# Shaping a nanobody against a Bacillota phosphatase domain

The target is a putative phosphatase C-terminal domain of a histone macro H2A1-like protein from Bacillota. The site is a largely hydrophobic patch of helices, bordered by loops and a few charged side chains.

Target sequence: MDYKPSKTTALAFAFALELDVDETKDFIGRAGFALSHSSKFDVIVEYFLVNRNYDVFELNEVLFAFDQPLIGA

Starting nanobody (VHH): QVQLVESGGGLVQAGGSLRLSCAASGYTDSILIVGWYRQAPGKERELVAGILLEGDLTYYADSVKGRFTISRDNAKNTVYLQMNSLKPEDTAVYYCAAQLEGRSGLDYWGQGTQVTVSS

Predicted complex (target, then binder):
Amino acid sequence: MDYKPSKTTALAFAFALELDVDETKDFIGRAGFALSHSSKFDVIVEYFLVNRNYDVFELNEVLFAFDQPLIGA
Amino acid sequence: QVQLVESGGGLVQAGGSLRLSCAASGYTDSILIVGWYRQAPGKERELVAGILLEGDLTYYADSVKGRFTISRDNAKNTVYLQMNSLKPEDTAVYYCAAQLEGRSGLDYWGQGTQVTVSS
């Protein structure tokens, strides 16, 4: 059975490589994931990507405040 | 600590091929992400390709898509960049970089290997 990464792991990749929002959507899309405007997690992640803020500690503080899964956890 | 050493660079004619290697040593079990970057003189360093070692999910910059392939050999703790159909604009110093599991950003970088493509 081939292991597939979780969405949070795929996003950790995008943040580590500092992919822009379009590159990130293309990358996670090839892994079967998307960023939706109807999910708090996805909206927060996209906000950081649009602003080119790749500080995962800051991202995780915001995610935690909204009871969302953390990146790299 | 982790150390990364690139090899395989050199001089090649346009249309040729090279395979770069990024050999990792030290505490390598926690390496999660490896990226290949390049920097041409007078330009900013740019991402070329990356691999998420968990599941072998890969990324390629548009400029190299279809020509370059990133892969790995876990037994040798080595990540490769196979570069085909090389163009003069691929001339640069190529660096590999790694992120360890639980870290933020690419903490470990190699010294670089020169790739020169003559027309």

Every structure and binding outcome here is computed, and none is measured in an experiment. Numbering runs sequentially along each chain, with no antibody scheme.

At the start, binder I33 in CDR1 and L52 and Y59 in CDR2 gather around target F13. Binder L57 and Y59 cover target F27, while framework L47 and CDR3's L106 meet target L17. Each mutant is built on the best design so far, called the template, and compared with it.

## 1. Positions 33 and 106

Are I to L at position 33 and L to T at position 106 likely to strengthen binding? No, they are predicted to weaken it greatly.

Binder I33 rests against target F13, and binder L106 against target L17. Leucine moves a branch and threonine is shorter and more polar, so either could spoil a hydrophobic fit. The mutant has no reliable placement to examine.

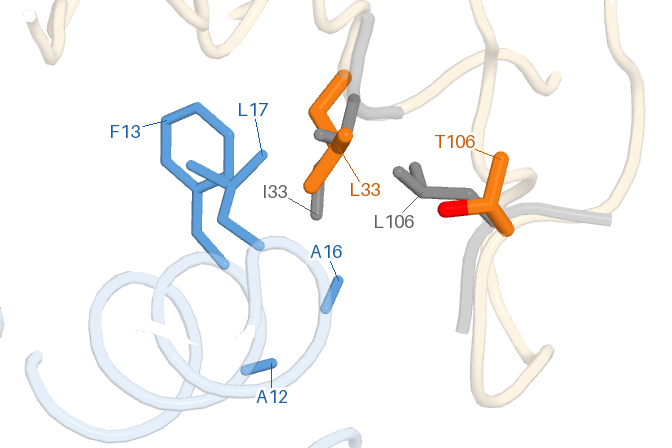
I to L at position 33 and L to T at position 106, with old side chains gray, new ones orange, and target A12, F13, A16 and L17 blue. In every panel, a dashed line is a polar contact in that particular model; a bond that most other predictions lack is treated as absent in the text.

## 2. Positions 33 and 106

What happens to binding with I to M at position 33 and L to V at position 106? It probably deteriorates sharply.

Both replacements are hydrophobic, yet no convincing complex emerges. This suggests that the surface around target F13 and L17 needs a particular shape as well as greasy partners.

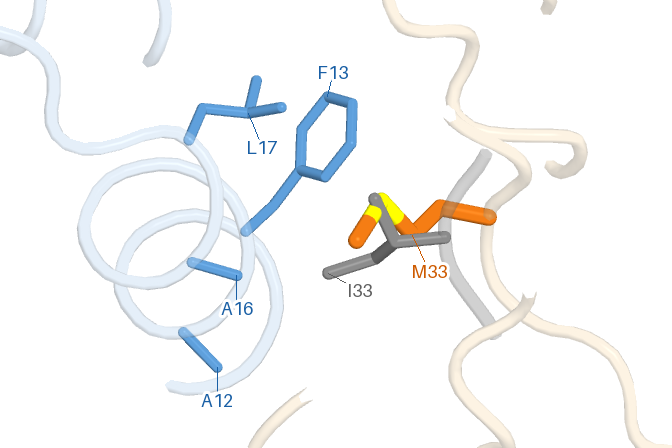
I to M at position 33, near target F13 and L17.

## 3. Positions 99 and 104

Is Q to K at position 99, with S to N at position 104, an upgrade over the template? Yes, it's a predicted upgrade, and both edits are carried forward.

The old CDR3 residues only graze the target. Now binder K99 reaches target A73, while binder N104 lies against target D55 and F57 and hydrogen-bonds to D55 and the V56 backbone. Asparagine's amide reaches farther than serine's hydroxyl, which plausibly helps, though neither edit is tested alone. CDR2 shifts too: its L57 gains target P5 and F13, while its L52 leaves target P5 and T9.

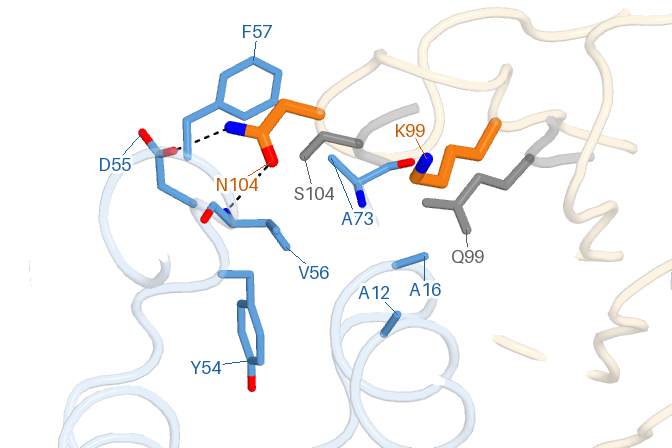
Q to K at position 99 and S to N at position 104, with target A16, D55, V56, F57 and A73.

## 4. Positions 50 and 57

Gain, loss or no change from G to E at position 50 and L to D at position 57? A large predicted loss.

Binder G50 sits close to target F13 and L17, and binder L57 covers target P5, F13 and F27. The mutant cannot be placed with confidence, perhaps because burying carboxylates against nonpolar groups strips away their water without supplying a partner.

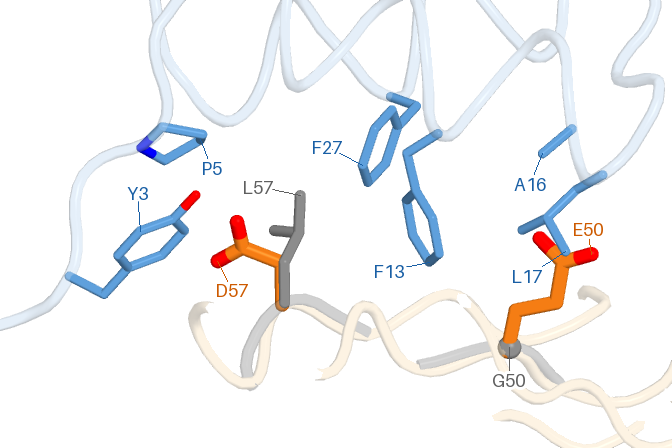
G to E at position 50 and L to D at position 57, laid onto the template's pose near target P5, F13, L17 and F27.

## 5. Positions 57 and 104

Are L to V at position 57 and N to V at position 104 likely to strengthen binding? No, they probably weaken it severely.

The shorter binder V57 no longer reaches target F13. Binder V104 touches target V56 but loses asparagine's hydrogen bonds. Fresh contacts elsewhere with target A16 and L17 apparently cannot compensate.

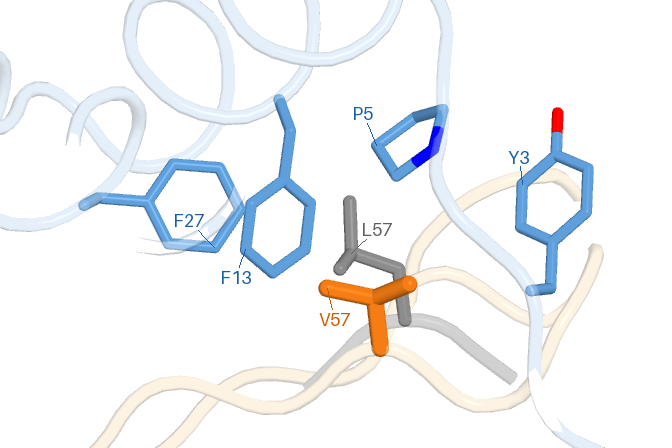
L to V at position 57, beside target Y3, P5, F13 and F27.

## 6. Positions 55 and 59

What happens when the binder carries G to D at position 55 and Y to W at position 59? Binding probably stays about level, so the template is kept.

Binder position 55 remains at the fringe, brushing target T9 in place of Y3. Binder W59 keeps tyrosine's contacts with target F13, L19 and F27, trading L17 for E23. Another broad aromatic ring seems able to do the same job.

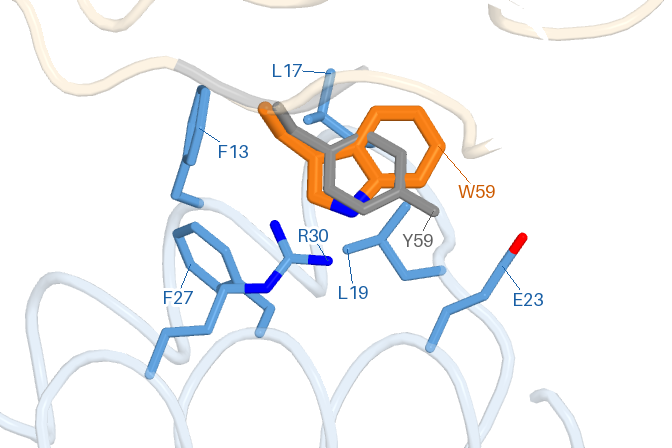
Y to W at position 59, among target F13, L17, L19, E23 and F27.

## 7. Positions 32 and 103

Is L to I at position 32, with R to S at position 103, an upgrade? Yes, it's a modelled upgrade, and this mutant becomes the template.

Before and after, both positions skim target A73, and position 103 also skims target F57. Binder K99 gains a contact with target A16, but the contacts at the edited positions don't explain the improvement.

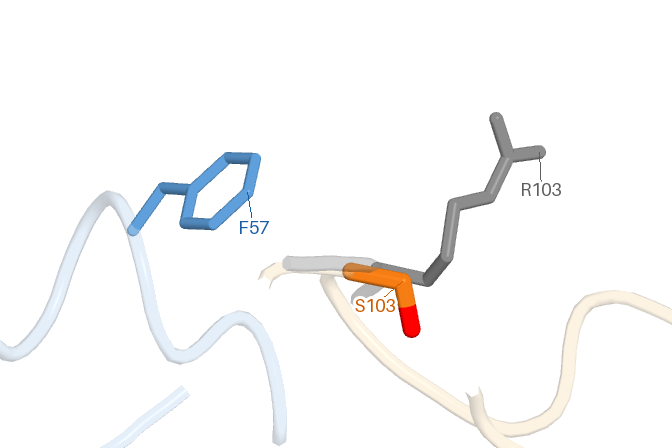
R to S at position 103, beside target F57.

## 8. Positions 33 and 99

Gain, loss or no change from I to V at position 33 and K to W at position 99? A heavy loss in predicted binding.

Binder V33 adds target A16 and L17 to F13, and binder W99 spreads over target A12, A16, V56 and G72. However, the hydrogen bonds from binder K99 and G102 to the target's A73 backbone disappear, with G102 switching to target G72. The bulky ring may displace CDR3, and broader contact need not mean a better fit.

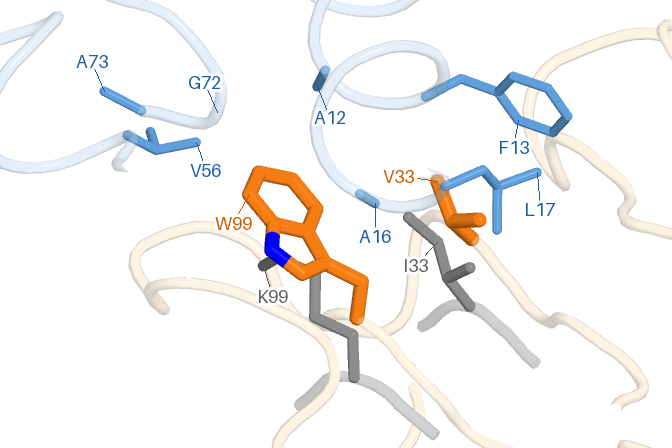
I to V at position 33 and K to W at position 99, with target F13, A16, L17, G72 and A73.

## 9. Positions 57 and 104

Are L to Y at position 57 and N to S at position 104 likely to strengthen binding? No, they probably weaken it.

Binder Y57 meets the same target residues as leucine: Y3, P5, F13 and F27. Binder S104 still touches target F57 but gives up the hydrogen bonds to target D55 and the V56 and F57 backbone, which looks like the likelier cost.

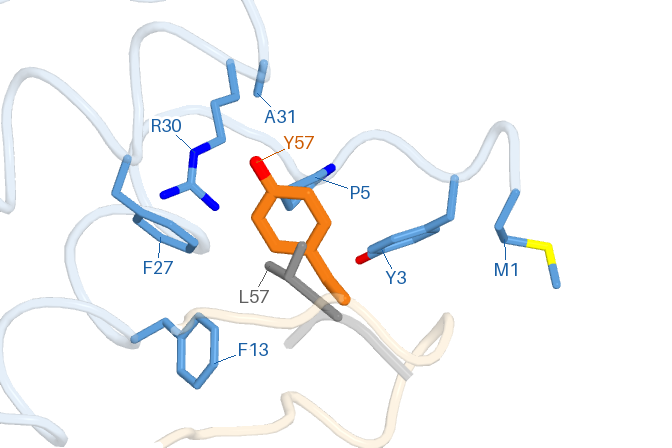
L to Y at position 57, near target Y3, P5, F13 and F27.

## 10. Positions 99 and 101

How does binding respond to K to F at position 99 and E to Y at position 101? It is expected to deteriorate badly.

No dependable complex is found. Phenylalanine cannot replace the hydrogen bond from binder K99 to the target's A73 backbone, a possible cause. Binder E101 only brushes A73, so the tyrosine's part is unclear.

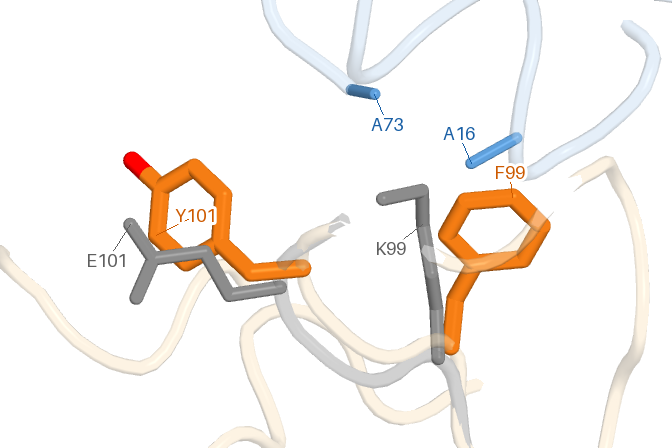
K to F at position 99 and E to Y at position 101, laid onto the template's pose beside target A16 and A73.

## 11. Positions 33 and 59

Is I to Y at position 33, with Y to T at position 59, an upgrade? No, it's a steep predicted downgrade.

Binder Y59 spans target F13, L17, L19 and F27, probably too much surface for threonine to cover. A ring at position 33 may also crowd target F13. Where the mutant would sit is uncertain.

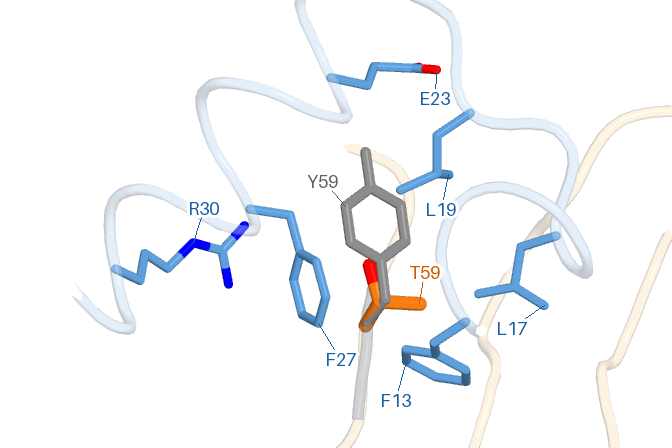
Y to T at position 59, laid onto the template's pose among target F13, L17, L19 and F27.

## 12. Positions 50 and 104

Gain, loss or no change from G to T at position 50 and N to K at position 104? A major computed loss.

Threonine adds bulk close to target F13 and L17. Lysine might seem a natural partner for target D55, but it is unlikely to reproduce the short amide's bonds to the neighbouring backbone. The mutant settles into no clear arrangement.

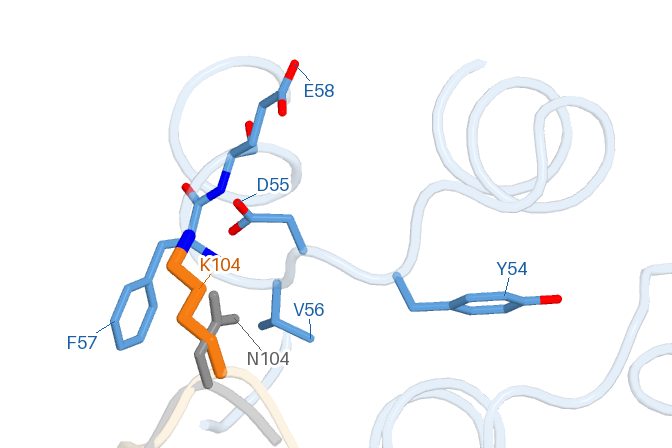
N to K at position 104, laid onto the template's pose near target D55, V56 and F57.

## 13. Positions 55 and 106

Are G to R at position 55 and L to K at position 106 likely to strengthen binding? No, they probably make it much weaker.

In the template, binder G55 and L106 only graze target Y3 and A16 respectively, and the mutant gives no trustworthy complex, so contacts explain little. Added positive charge beside a hydrophobic site is one possible cause.

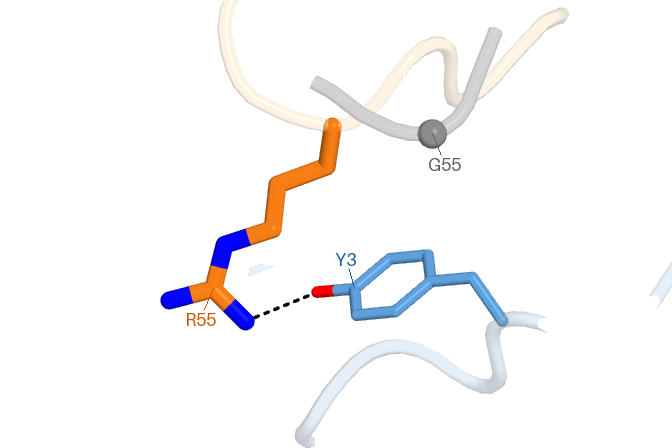
G to R at position 55, beside target Y3.

## 14. Positions 51 and 104

What happens to binding with I to N at position 51 and N to S at position 104? It probably falls a long way.

Binder S104 again lacks asparagine's hydrogen bonds, while position 51 hardly meets target F13 in either form. The drop exceeds that of mutant 9, which shares the serine, hinting that I51 supports CDR2 from within the nanobody.

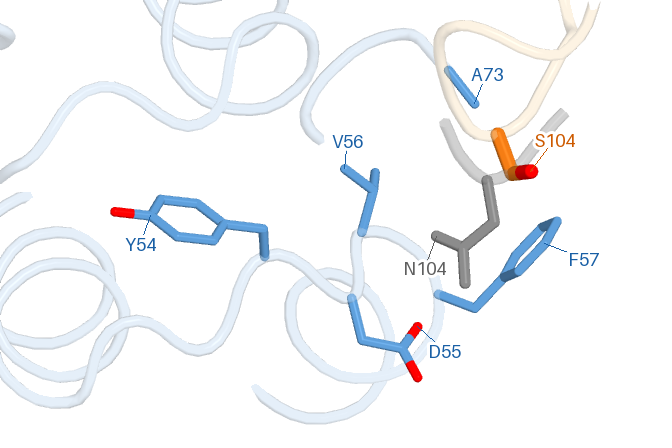
N to S at position 104, near target D55, V56 and F57.

## 15. Positions 33 and 59

Is I to Q at position 33, with Y to P at position 59, an upgrade? No, it's a severe modelled downgrade.

No credible binding geometry appears. Glutamine puts a polar group beside target F13, while proline removes the ring covering target F13, L17, L19 and F27 and may distort the binder's strand.

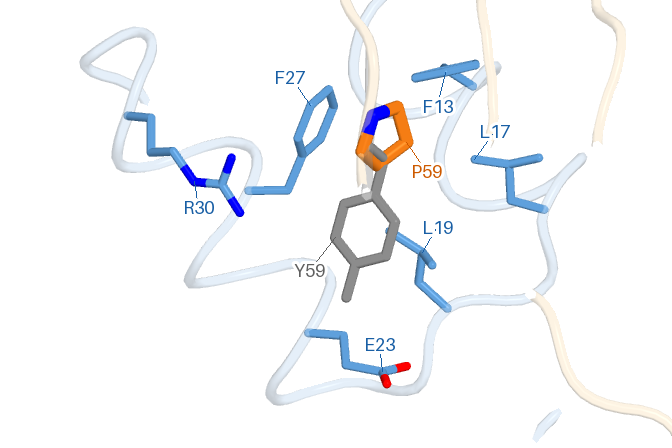
Y to P at position 59, laid onto the template's pose among target F13, L17, L19 and F27.

## 16. Positions 57 and 104

Gain, loss or no change from L to F at position 57 and N to I at position 104? A large expected loss.

The new phenylalanine keeps target P5 and F27 and gains A31, but leaves Y3 and F13. Binder I104 touches target F57 without hydrogen bonding, and binder K99 loses its bond to target A73. CDR3's polar attachments seem hard to replace with hydrophobic contact.

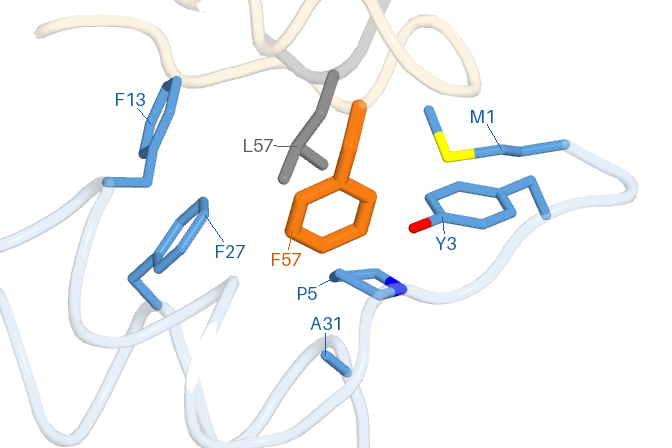
L to F at position 57, with target Y3, P5, F13, F27 and A31.

## 17. Positions 57 and 103

Are L to F at position 57 and S to R at position 103 likely to strengthen binding? No, they probably weaken it.

Here phenylalanine keeps all of leucine's partners. The restored binder R103 stays peripheral, but neighbouring N104 loses its hydrogen bond to the target's F57 backbone. Together with mutant 7, this hints that serine suits the loop better, though neither mutant isolates it.

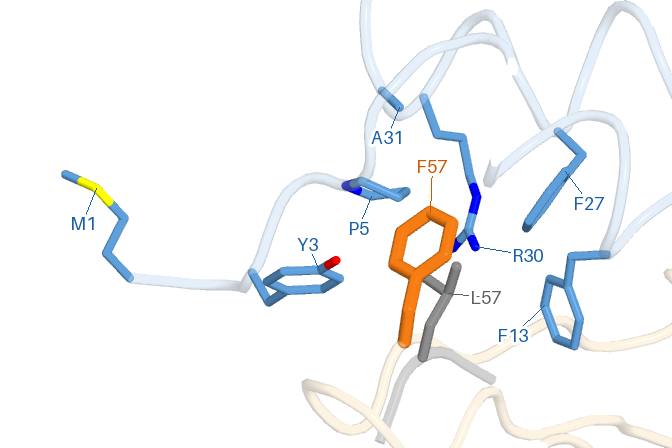
L to F at position 57, near target Y3, P5, F13 and F27.

## 18. Positions 57 and 104

What happens when the binder carries L to R at position 57 and N to M at position 104? Binding probably deteriorates greatly.

Binder R57 hydrogen-bonds to the backbone of target Y3 and R30 but abandons P5 and F13, and binder Y59 slips off target L17 and F27. Binder M104 retains only the contact with target F57. The new bonds apparently count for less than what is lost.

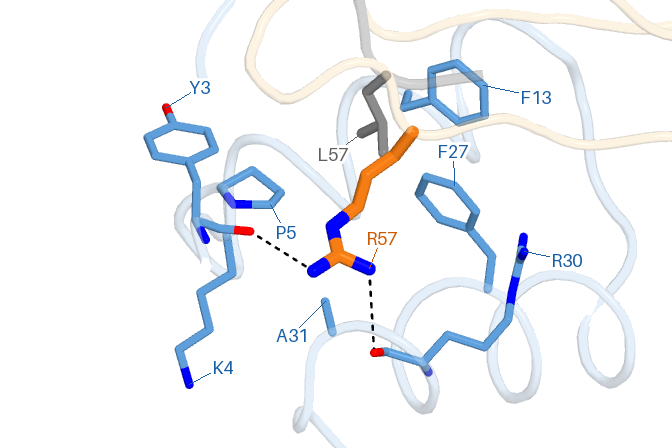
L to R at position 57, with target Y3, P5, F13, F27 and R30.

## 19. Positions 33 and 50

Is I to L at position 33, with G to M at position 50, an upgrade? No, it's a deep predicted downgrade.

Both positions lie by target F13, and the mutant's placement is unresolved. Methionine may not fit where glycine does, but L33 also appears in mutant 1, so either edit could be responsible.

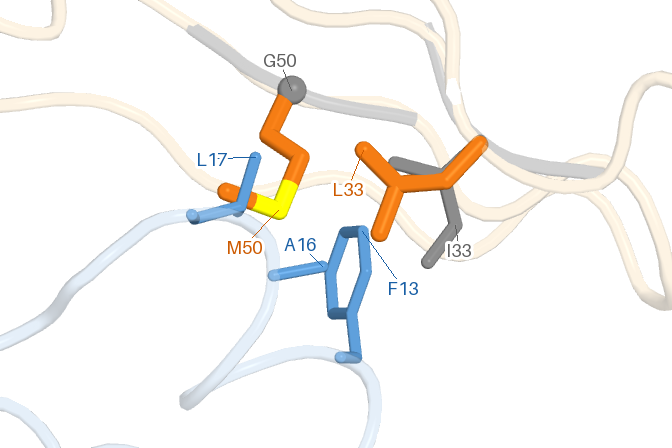
I to L at position 33 and G to M at position 50, laid onto the template's pose near target F13, A16 and L17.

## What this target wants

The best design is mutant 7, predicted to be far better than the start, with moderate confidence in its interface. It carries L to I at position 32, Q to K at position 99, R to S at position 103 and S to N at position 104.

Final sequence: QVQLVESGGGLVQAGGSLRLSCAASGYTDSIIIVGWYRQAPGKERELVAGILLEGDLTYYADSVKGRFTISRDNAKNTVYLQMNSLKPEDTAVYYCAAKLEGSNGLDYWGQGTQVTVSS

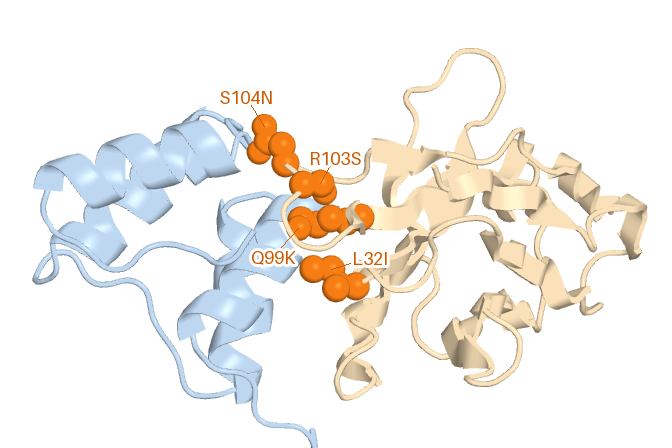
The final complex, with the target pale blue, the binder pale orange and side chains that differ from the start as orange spheres.

The predictions favor a closely fitted hydrophobic cover over target F13, L17 and F27, supplied by binder I33, L47, L52, L57 and Y59. They prefer isoleucine at 33, leucine at 57 and an aromatic ring at 59, where tryptophan seems tolerated.

Around that core, they favor hydrogen bonds, largely to the target's backbone. Binder N104's short amide engages target D55, V56 and F57, binder K99 and the G102 backbone hold target A73, and framework Y37 bonds to target L17.

The changes to avoid appear to be charge at binder position 57, any side chain at 50, aromatic bulk at 99 and the replacement of I33 or N104. Because the edits all come in pairs, each of these preferences is an inference. The most repeated pattern is at position 104, where every mutant that gives up the asparagine is predicted to bind less well.